# Side-chain changes in a minibinder against a LAGLIDADG domain protein

The starting design is a helical, 73-residue minibinder set against a largely hydrophobic face of its target, a homing endonuclease LAGLIDADG domain-containing protein from Leptosphaeria maculans. All structures and outcomes described here are computed predictions, not measurements.

Target sequence: MDAEGCFFVKSLYNKNNELRFVLGCQITQHSRDSLVMHKICSFFNCGRVEVSRMIYDNYVVTKLPDINKIIIPFFTKYPIRGSKRKEFECWVDVAKLMSSKAHLTKEGSEKILQTKLQMNTFRKEDGNN

Starting binder sequence: MDEQPFELFGIVFTYSVELGPDSDEMLDRVIKFMDDKNDKETAKELLDEMKKIFKELGMDADDVIEELEKVVQ

The predicted pose of the binder on its target:
């Protein structure tokens, strides 16, 4: 079961049963006015708005060039300081691995899976230690 | 000063990442303020909320507070 967080690494198998990864981030808000979420898209000039269960809107970024060129520099300038800092750092490590194409190798895929598990541990420990 | 409202957005967006859906009113207010930078009522609401949040979480946002205080005056 994948934990839902702002920074995520999803693993999935394609039609050829090959392990693939989706790196992304999202912000979930109550569906009050979709205009707000579309203005966020305009401010970043990337990402998309997805509607979930008619009561939530998600601003989602999953394109690796946008993550590398827009999202990571944004959070470098406006640092995450709280409990999600460790998750963000792991997420950046995965972005580096995917940028070097390491995710297309067995060794790199194993590193990404280990990093994903570490991110899930931070989410659980943050709530309960 | 086209970059001032983006600084506020940067801090509030990063904060909403940390709190998740429970912080969505702050995002709404910051977007409204960016549409009208002379909206003193919205600036005051943002200022009051930022002070509460930073006190509760121990976060530093002195630059943002100074910018909002300039607008409120």
């Amino acid at each position: 079961m994948d934990a839902e967080g702002c920074f995520f690494v999803k693993s999935l198998y394609n039609k050829n049963n090959e392990l693939r990864f989706v790196l992304g981030c999202q912000i979930t808000q109550h569906s009050r006015d979709s205009l707000v979420m579309h203005k966020i898209c305009s401010f970043f000039n990337c990402g998309r708005v997805e509607v979930s269960r008619m009561i939530y809107d998600n601003y989602v970024v999953t394109k690796l060039p946008d993550i590398n060129k827009i999202i990571i520099p944004f959070f470098t300038k406006y640092p995450i300081r709280g409990s999600k800092r460790k998750e963000f750092e792991c997420w950046v490590d995965v972005a580096k691995l995917m940028s070097s194409k390491a995710h297309l190798t067995k060794e790199g895929s194993e590193k990404i899976l280990q990093t994903k598990l570490q991110m899930n541990t931070f989410r659980k420990e943050d709530g309960n230690n | 000063m086209d970059e001032q409202p983006f600084e506020l957005f940067g801090i509030v967006f990063t904060y909403s990442v940390e709190l998740g859906p429970d912080s969505d009113e702050m995002l709404d207010r910051v977007i409204k303020f960016m549409d009208d930078k002379n909206d003193k009522e919205t600036a005051k609401e943002l200022l009051d909320e930022m002070k509460k949040i930073f006190k509760e979480l121990g976060m530093d946002a002195d630059d943002v507070i100074e910018e909002l205080e300039k607008v409120v005056q």

Binder helix 1 lays F9, F13, T14 and V17 against a target surface that includes I27, I40, F43, F44, F74 and F75. Binder helix 2 runs from target Q29 and H30 to K39 and F43. Each variant is built on the running best, initially this design, and compared with it.

## 1. F6L and G20K

This variant underperforms by a wide margin in silico and cannot be placed reliably. Binder F6, in helix 1, only grazes target F43 and Y78, as loop residue G20 does target T28 and Q29. Such light contacts explain little, though the loop may need glycine's flexibility.

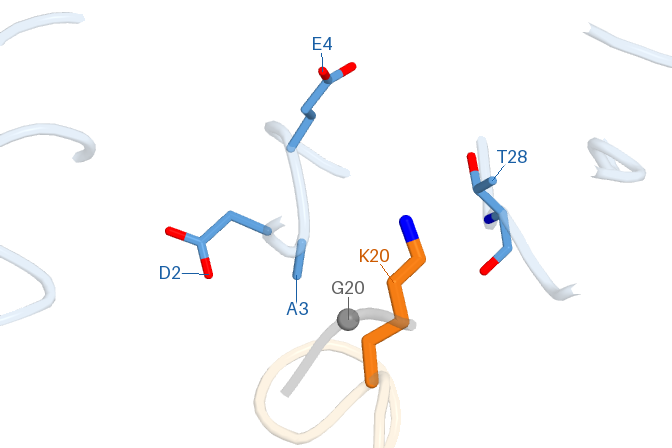
G20K near target D2, A3, E4 and T28, with the old side chain gray, the new one orange and target residues blue. Only one of the repeated predictions is pictured each time, with dashes for its possible hydrogen bonds; the discussion ignores those that don't recur across predictions.

## 2. E7A and S16N

Together these changes are expected to hurt badly, and the binding position becomes uncertain. Both lie in helix 1, where E7 brushes target Y78 and S16 brushes target I27 and Q29. The contacts do not account for so large an effect.

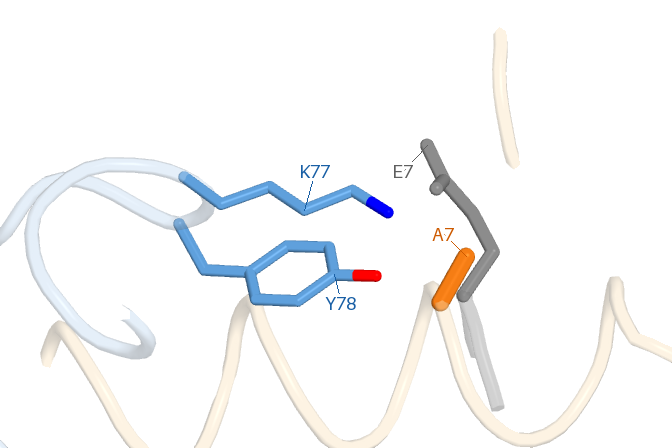
E7A near target K77 and Y78, with the variant laid onto the earlier pose.

## 3. F13L and E18P

The pair is predicted to destabilize the complex severely, leaving no dependable pose. Binder F13 nestles among target I27, I40, F44, Y59, F74 and F75, while E18 hydrogen-bonds to the backbone of target R81 and G82. Leucine offers less surface, and proline cannot make those side-chain bonds and may distort helix 1.

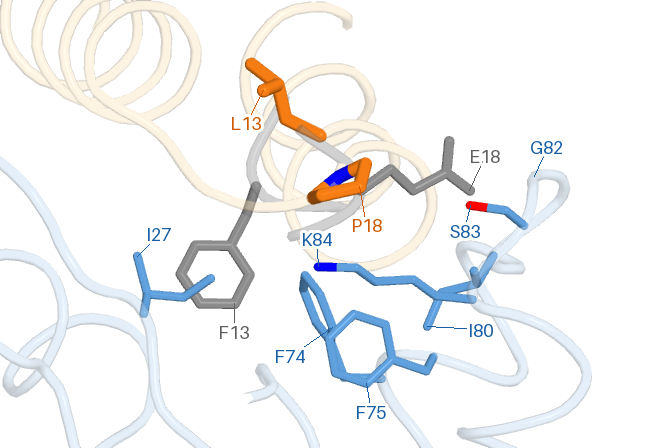
F13L and E18P laid onto the earlier pose, with target I27, F74, F75, I80 and G82 to K84.

## 4. G20S and M34K

In silico, this combination greatly underperforms and has no settled placement. Binder M34, in helix 2, rests against target F43, so lysine would bring a charge to a hydrophobic contact. Losing the loop glycine could also contribute.

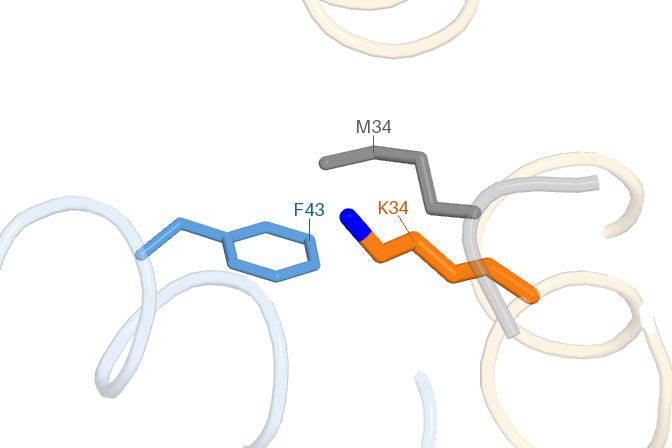
M34K beside target F43, with the variant laid onto the earlier pose.

## 5. F13Y and S16F

These changes are expected to hurt considerably, and the docking is unresolved. Tyrosine adds a hydroxyl to the ring that sits among target I27, I40, F74 and F75, where it may lack a partner. Phenylalanine at binder position 16 could crowd target I27 and Q29.

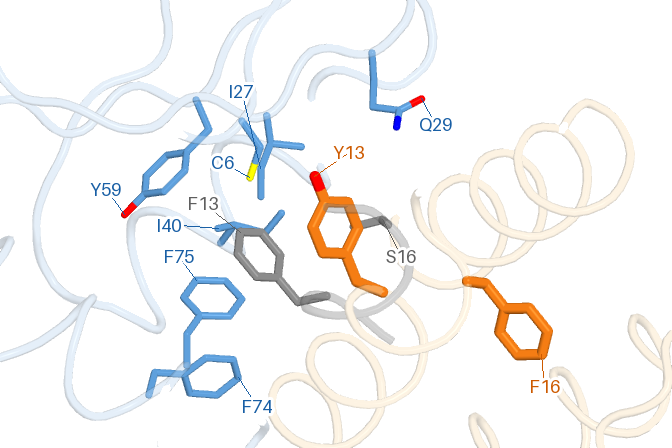
F13Y and S16F with target C6, I27, Q29, I40, Y59, F74 and F75.

## 6. I31V and T42P

This variant is predicted to stabilize the complex, and both changes enter the running best. In helix 2, the smaller V31 keeps target V36 and K39 but loses F43. Binder D35 gains packing against target K39, while F9 loses target F74 and E18 its bond to the target G82 backbone.

Binder position 42, in a loop, makes no consistent target contact before or after. Proline might stiffen that loop, but the contacts offer no clear reason for the gain.

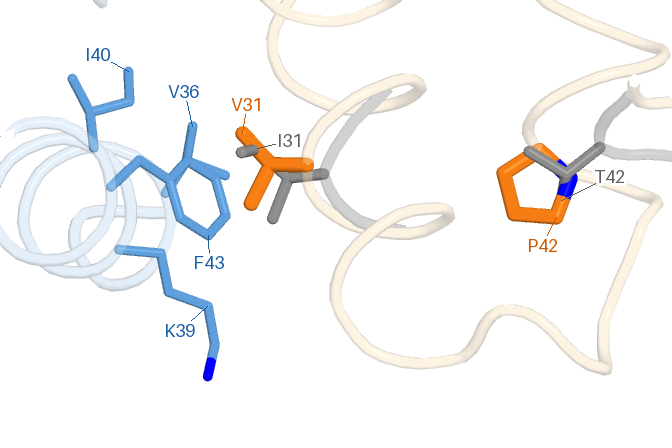
I31V and T42P, shown with target V36, K39, I40 and F43.

## 7. E18K and K32R

A strong destabilization is predicted, with no trustworthy pose. In the running best, binder E18 hydrogen-bonds to target S83 and to the backbone of S83 and K84. Lysine cannot accept such bonds and brings positive charge to a basic loop. That seems a likelier cause than the conservative change at binder K32, which only skims target D33.

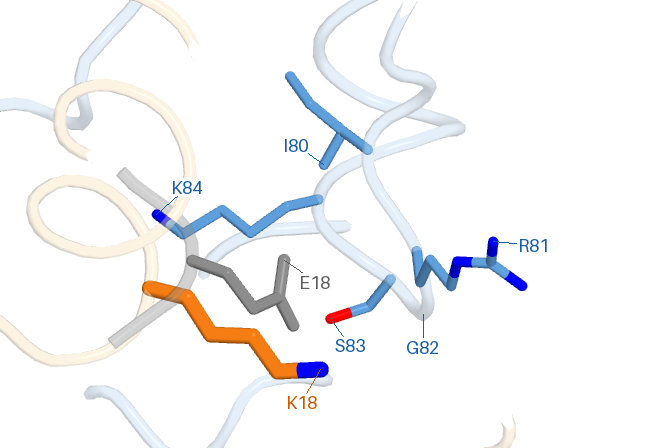
E18K beside the target stretch from I80 to K84.

## 8. F9I and E25R

This variant falls far short in silico, underperforming the running best. Binder I9 retains target F43 and F44 but loses I40, and R25 in helix 2 forfeits a salt bridge to target R32, now facing a like charge. The binder shifts: F13 trades target I40 and F74 for C25, Q26 and Y59, and T14 leaves target F75. Either change could start this slippage.

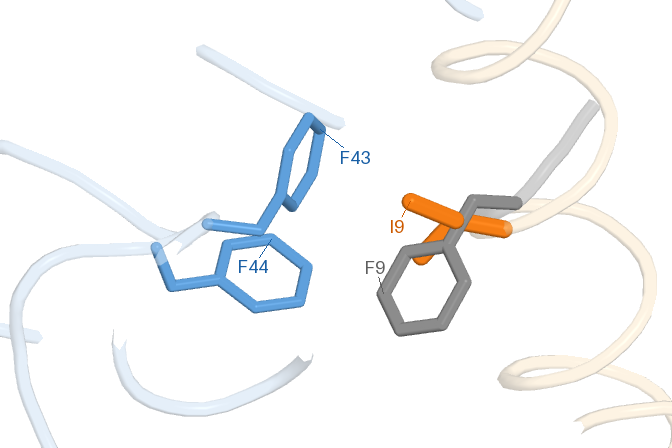
F9I near target F43 and F44, with the old binder laid onto the new pose.

## 9. F9R and V31A

The two changes are expected to hurt greatly, and no convincing arrangement emerges. Arginine puts a charge where binder F9 meets hydrophobic target I40, F43 and F44. Alanine at binder position 31 probably leaves target V36 and K39 less covered.

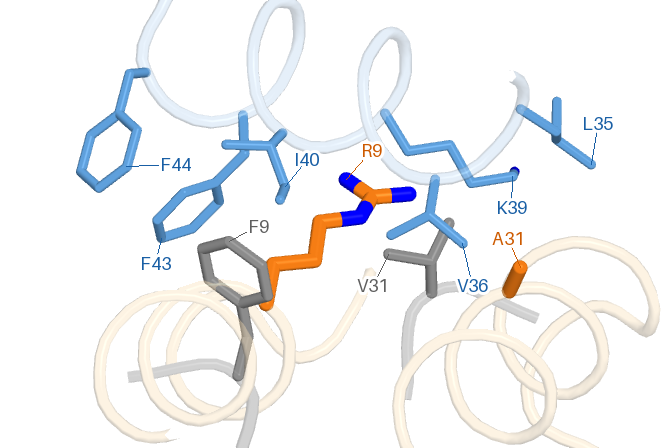
V31A and F9R with target L35, V36, K39, I40, F43 and F44.

## 10. F13L and D28E

This variant underperforms in silico. Binder L13 keeps most of the ring's neighbors but exchanges target F75 for F43. In helix 2, E28 loses the aspartate's hydrogen bond to target Q29 and its contact with V36, while staying near the like-charged target D33. A new salt bridge from binder E7 to target K77 does not appear to compensate.

The setback is milder than in variant 3, which also carries F13L. That suggests E18P adds harm there, although the backgrounds differ.

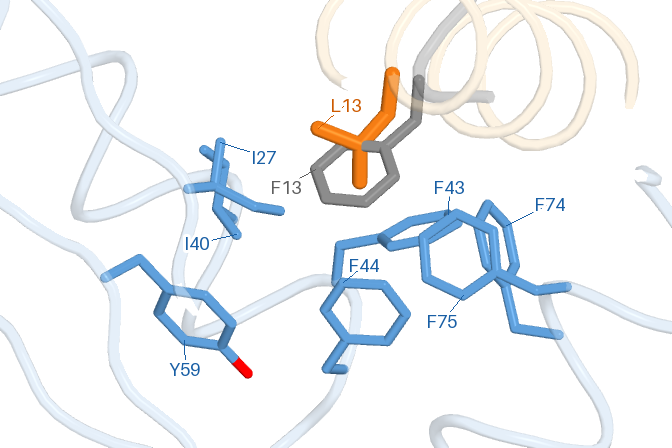
F13L among target I27, I40, F43, F44, Y59, F74 and F75.

## 11. I11A and M34I

Prediction has this pair sharply destabilizing the complex, with the binder's position left in doubt. Binder I11, in helix 1, leans on target Y78, which alanine may not reach. Isoleucine keeps binder position 34 hydrophobic, but its branched shape may fit target F43 less well than flexible methionine.

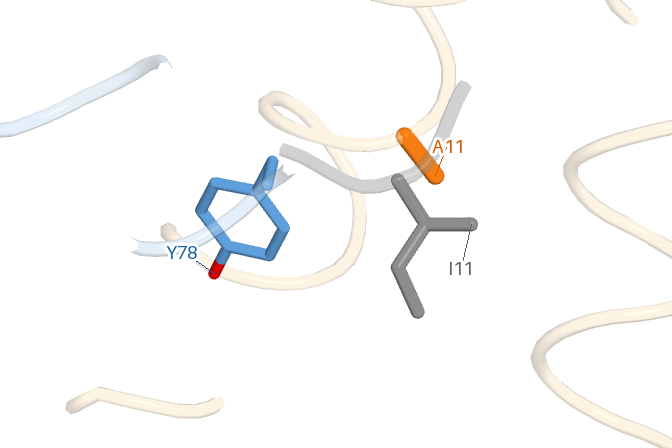
I11A next to target Y78.

## 12. F13I and T14F

This combination underperforms heavily in silico and yields no credible pose. Binder T14 fits against target F75, Y78 and I80 and hydrogen-bonds to the Y78 backbone. Phenylalanine removes the hydroxyl and may be too bulky, while isoleucine takes away the neighboring ring at binder position 13.

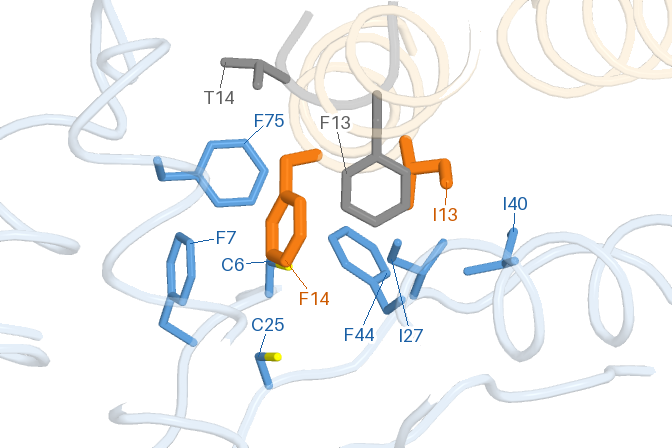
T14F and F13I with target C6, F7, C25, I27, I40, F44 and F75.

## 13. V17D and L27E

These changes are expected to hurt a great deal, and the placement is unreliable. Binder V17 sits among target C6, F7, I27 and F75, and binder L27 lightly meets target I27, Q29 and I40. Both changes bring carboxylates into mostly nonpolar surroundings, where shedding water is likely to be costly.

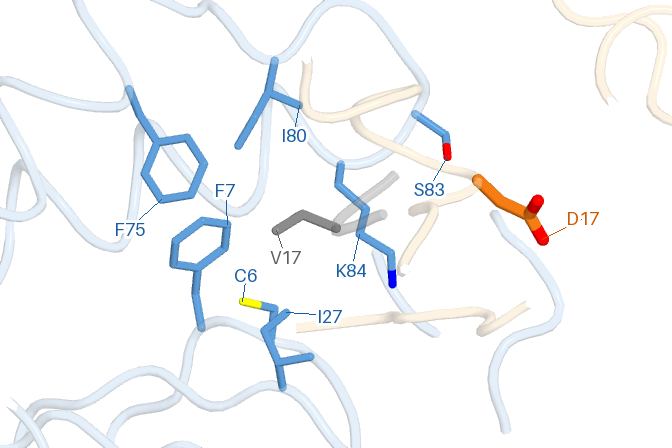
V17D laid onto the earlier pose, with target C6, F7, I27, F75, I80, S83 and K84.

## 14. D24E and D63E

This variant outperforms by a wide margin in silico and becomes the running best, carrying both changes forward. In helix 2, E24 keeps the backbone hydrogen bond and packing with target Q29. It also lies against target H30 and bonds to its backbone, contacts that D24 makes in the starting design but not in variant 6.

In helix 4, E63 gives up the aspartate's salt bridge to target R81 and barely reaches it. Glutamate's extra length at position 24 may explain the gain, but neither change is tested alone.

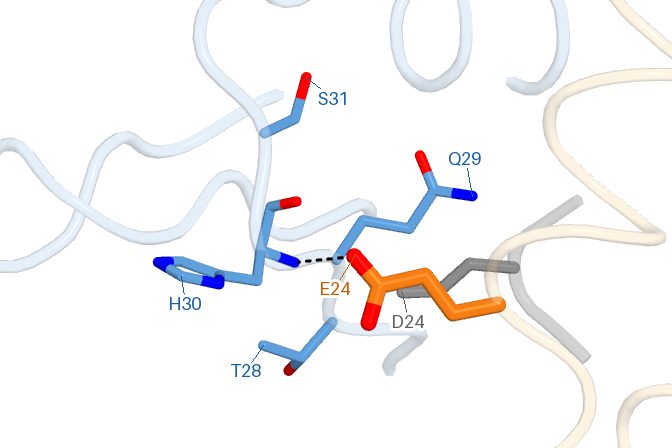
D24E beside target T28, Q29, H30 and S31.

## 15. F6R and E63D

The complex is predicted to be strongly destabilized. Binder F6 contacts target F43 and F74 in the running best, whereas R6 keeps only F43. D63 restores the salt bridge to target R81, but binder E18 loses its packing with R81 and binder E24 its packing with target H30. The bridge is evidently not enough, and either change may be responsible.

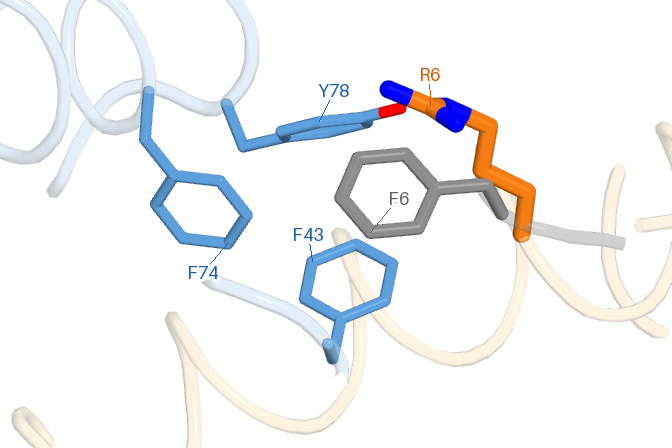
F6R with target F43, F74 and Y78.

## 16. G10A and T14S

Both changes together are expected to hurt substantially. In helix 1, A10 presses against target F74 and Y78, which glycine only approaches. S14 keeps target F75 and Y78 but loses I80 and the Y78 backbone bond. Binder F6 also loses target F74, and F9 loses F44. The added methyl may displace the helix, or serine may anchor it less well.

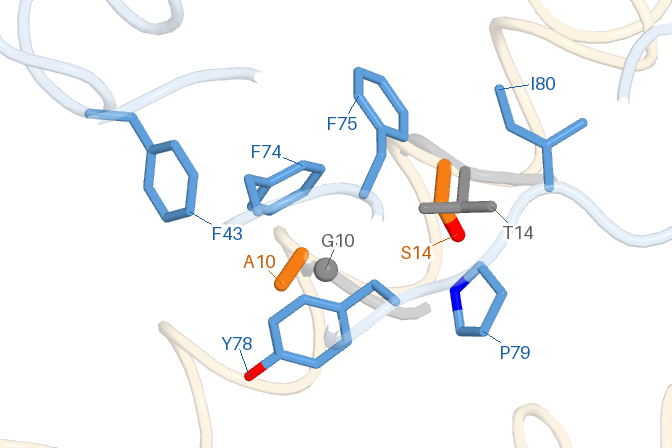
T14S and G10A with target F43, F74, F75, Y78, P79 and I80.

## What the predictions favor

The overall best is variant 14, which carries D24E, I31V, T42P and D63E. It far outperforms the starting design in silico, and its interface is confidently predicted.

Final binder sequence: MDEQPFELFGIVFTYSVELGPDSEEMLDRVVKFMDDKNDKEPAKELLDEMKKIFKELGMDADEVIEELEKVVQ

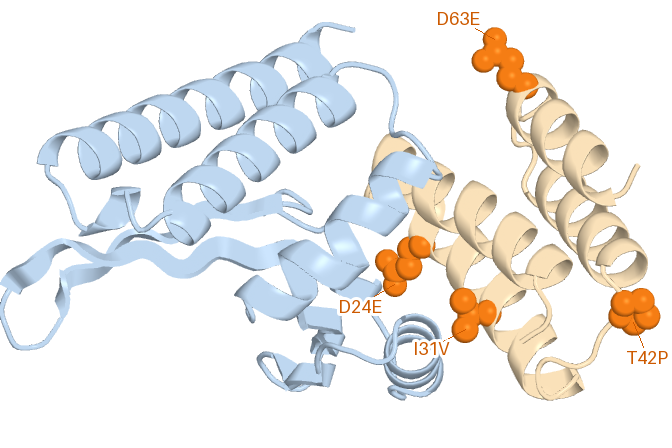
The final complex, with the target pale blue, the binder pale orange and side chains that differ from the start as orange spheres.

Because changes come in pairs, preferences at single positions are inferences. The predictions favor phenylalanines at binder positions 6, 9 and 13 over the target's hydrophobic patch of I40, F43, F44, F74 and F75. Around them they favor glycine at 10, threonine at 14 for the target Y78 backbone, and nonpolar I11, V17, V31 and M34.

At the rim, acidic side chains are favored. Binder E18 and E24 bond to the target backbone at R81 and H30, binder D35 and D39 pair with target K39, and binder E67 pairs with target R81.

The predictions argue against charges on the hydrophobic face, against shrinking or hydroxylating F13, against replacing the loop residue G20, and against turning E18 or E25 positive beside the target's basic residues.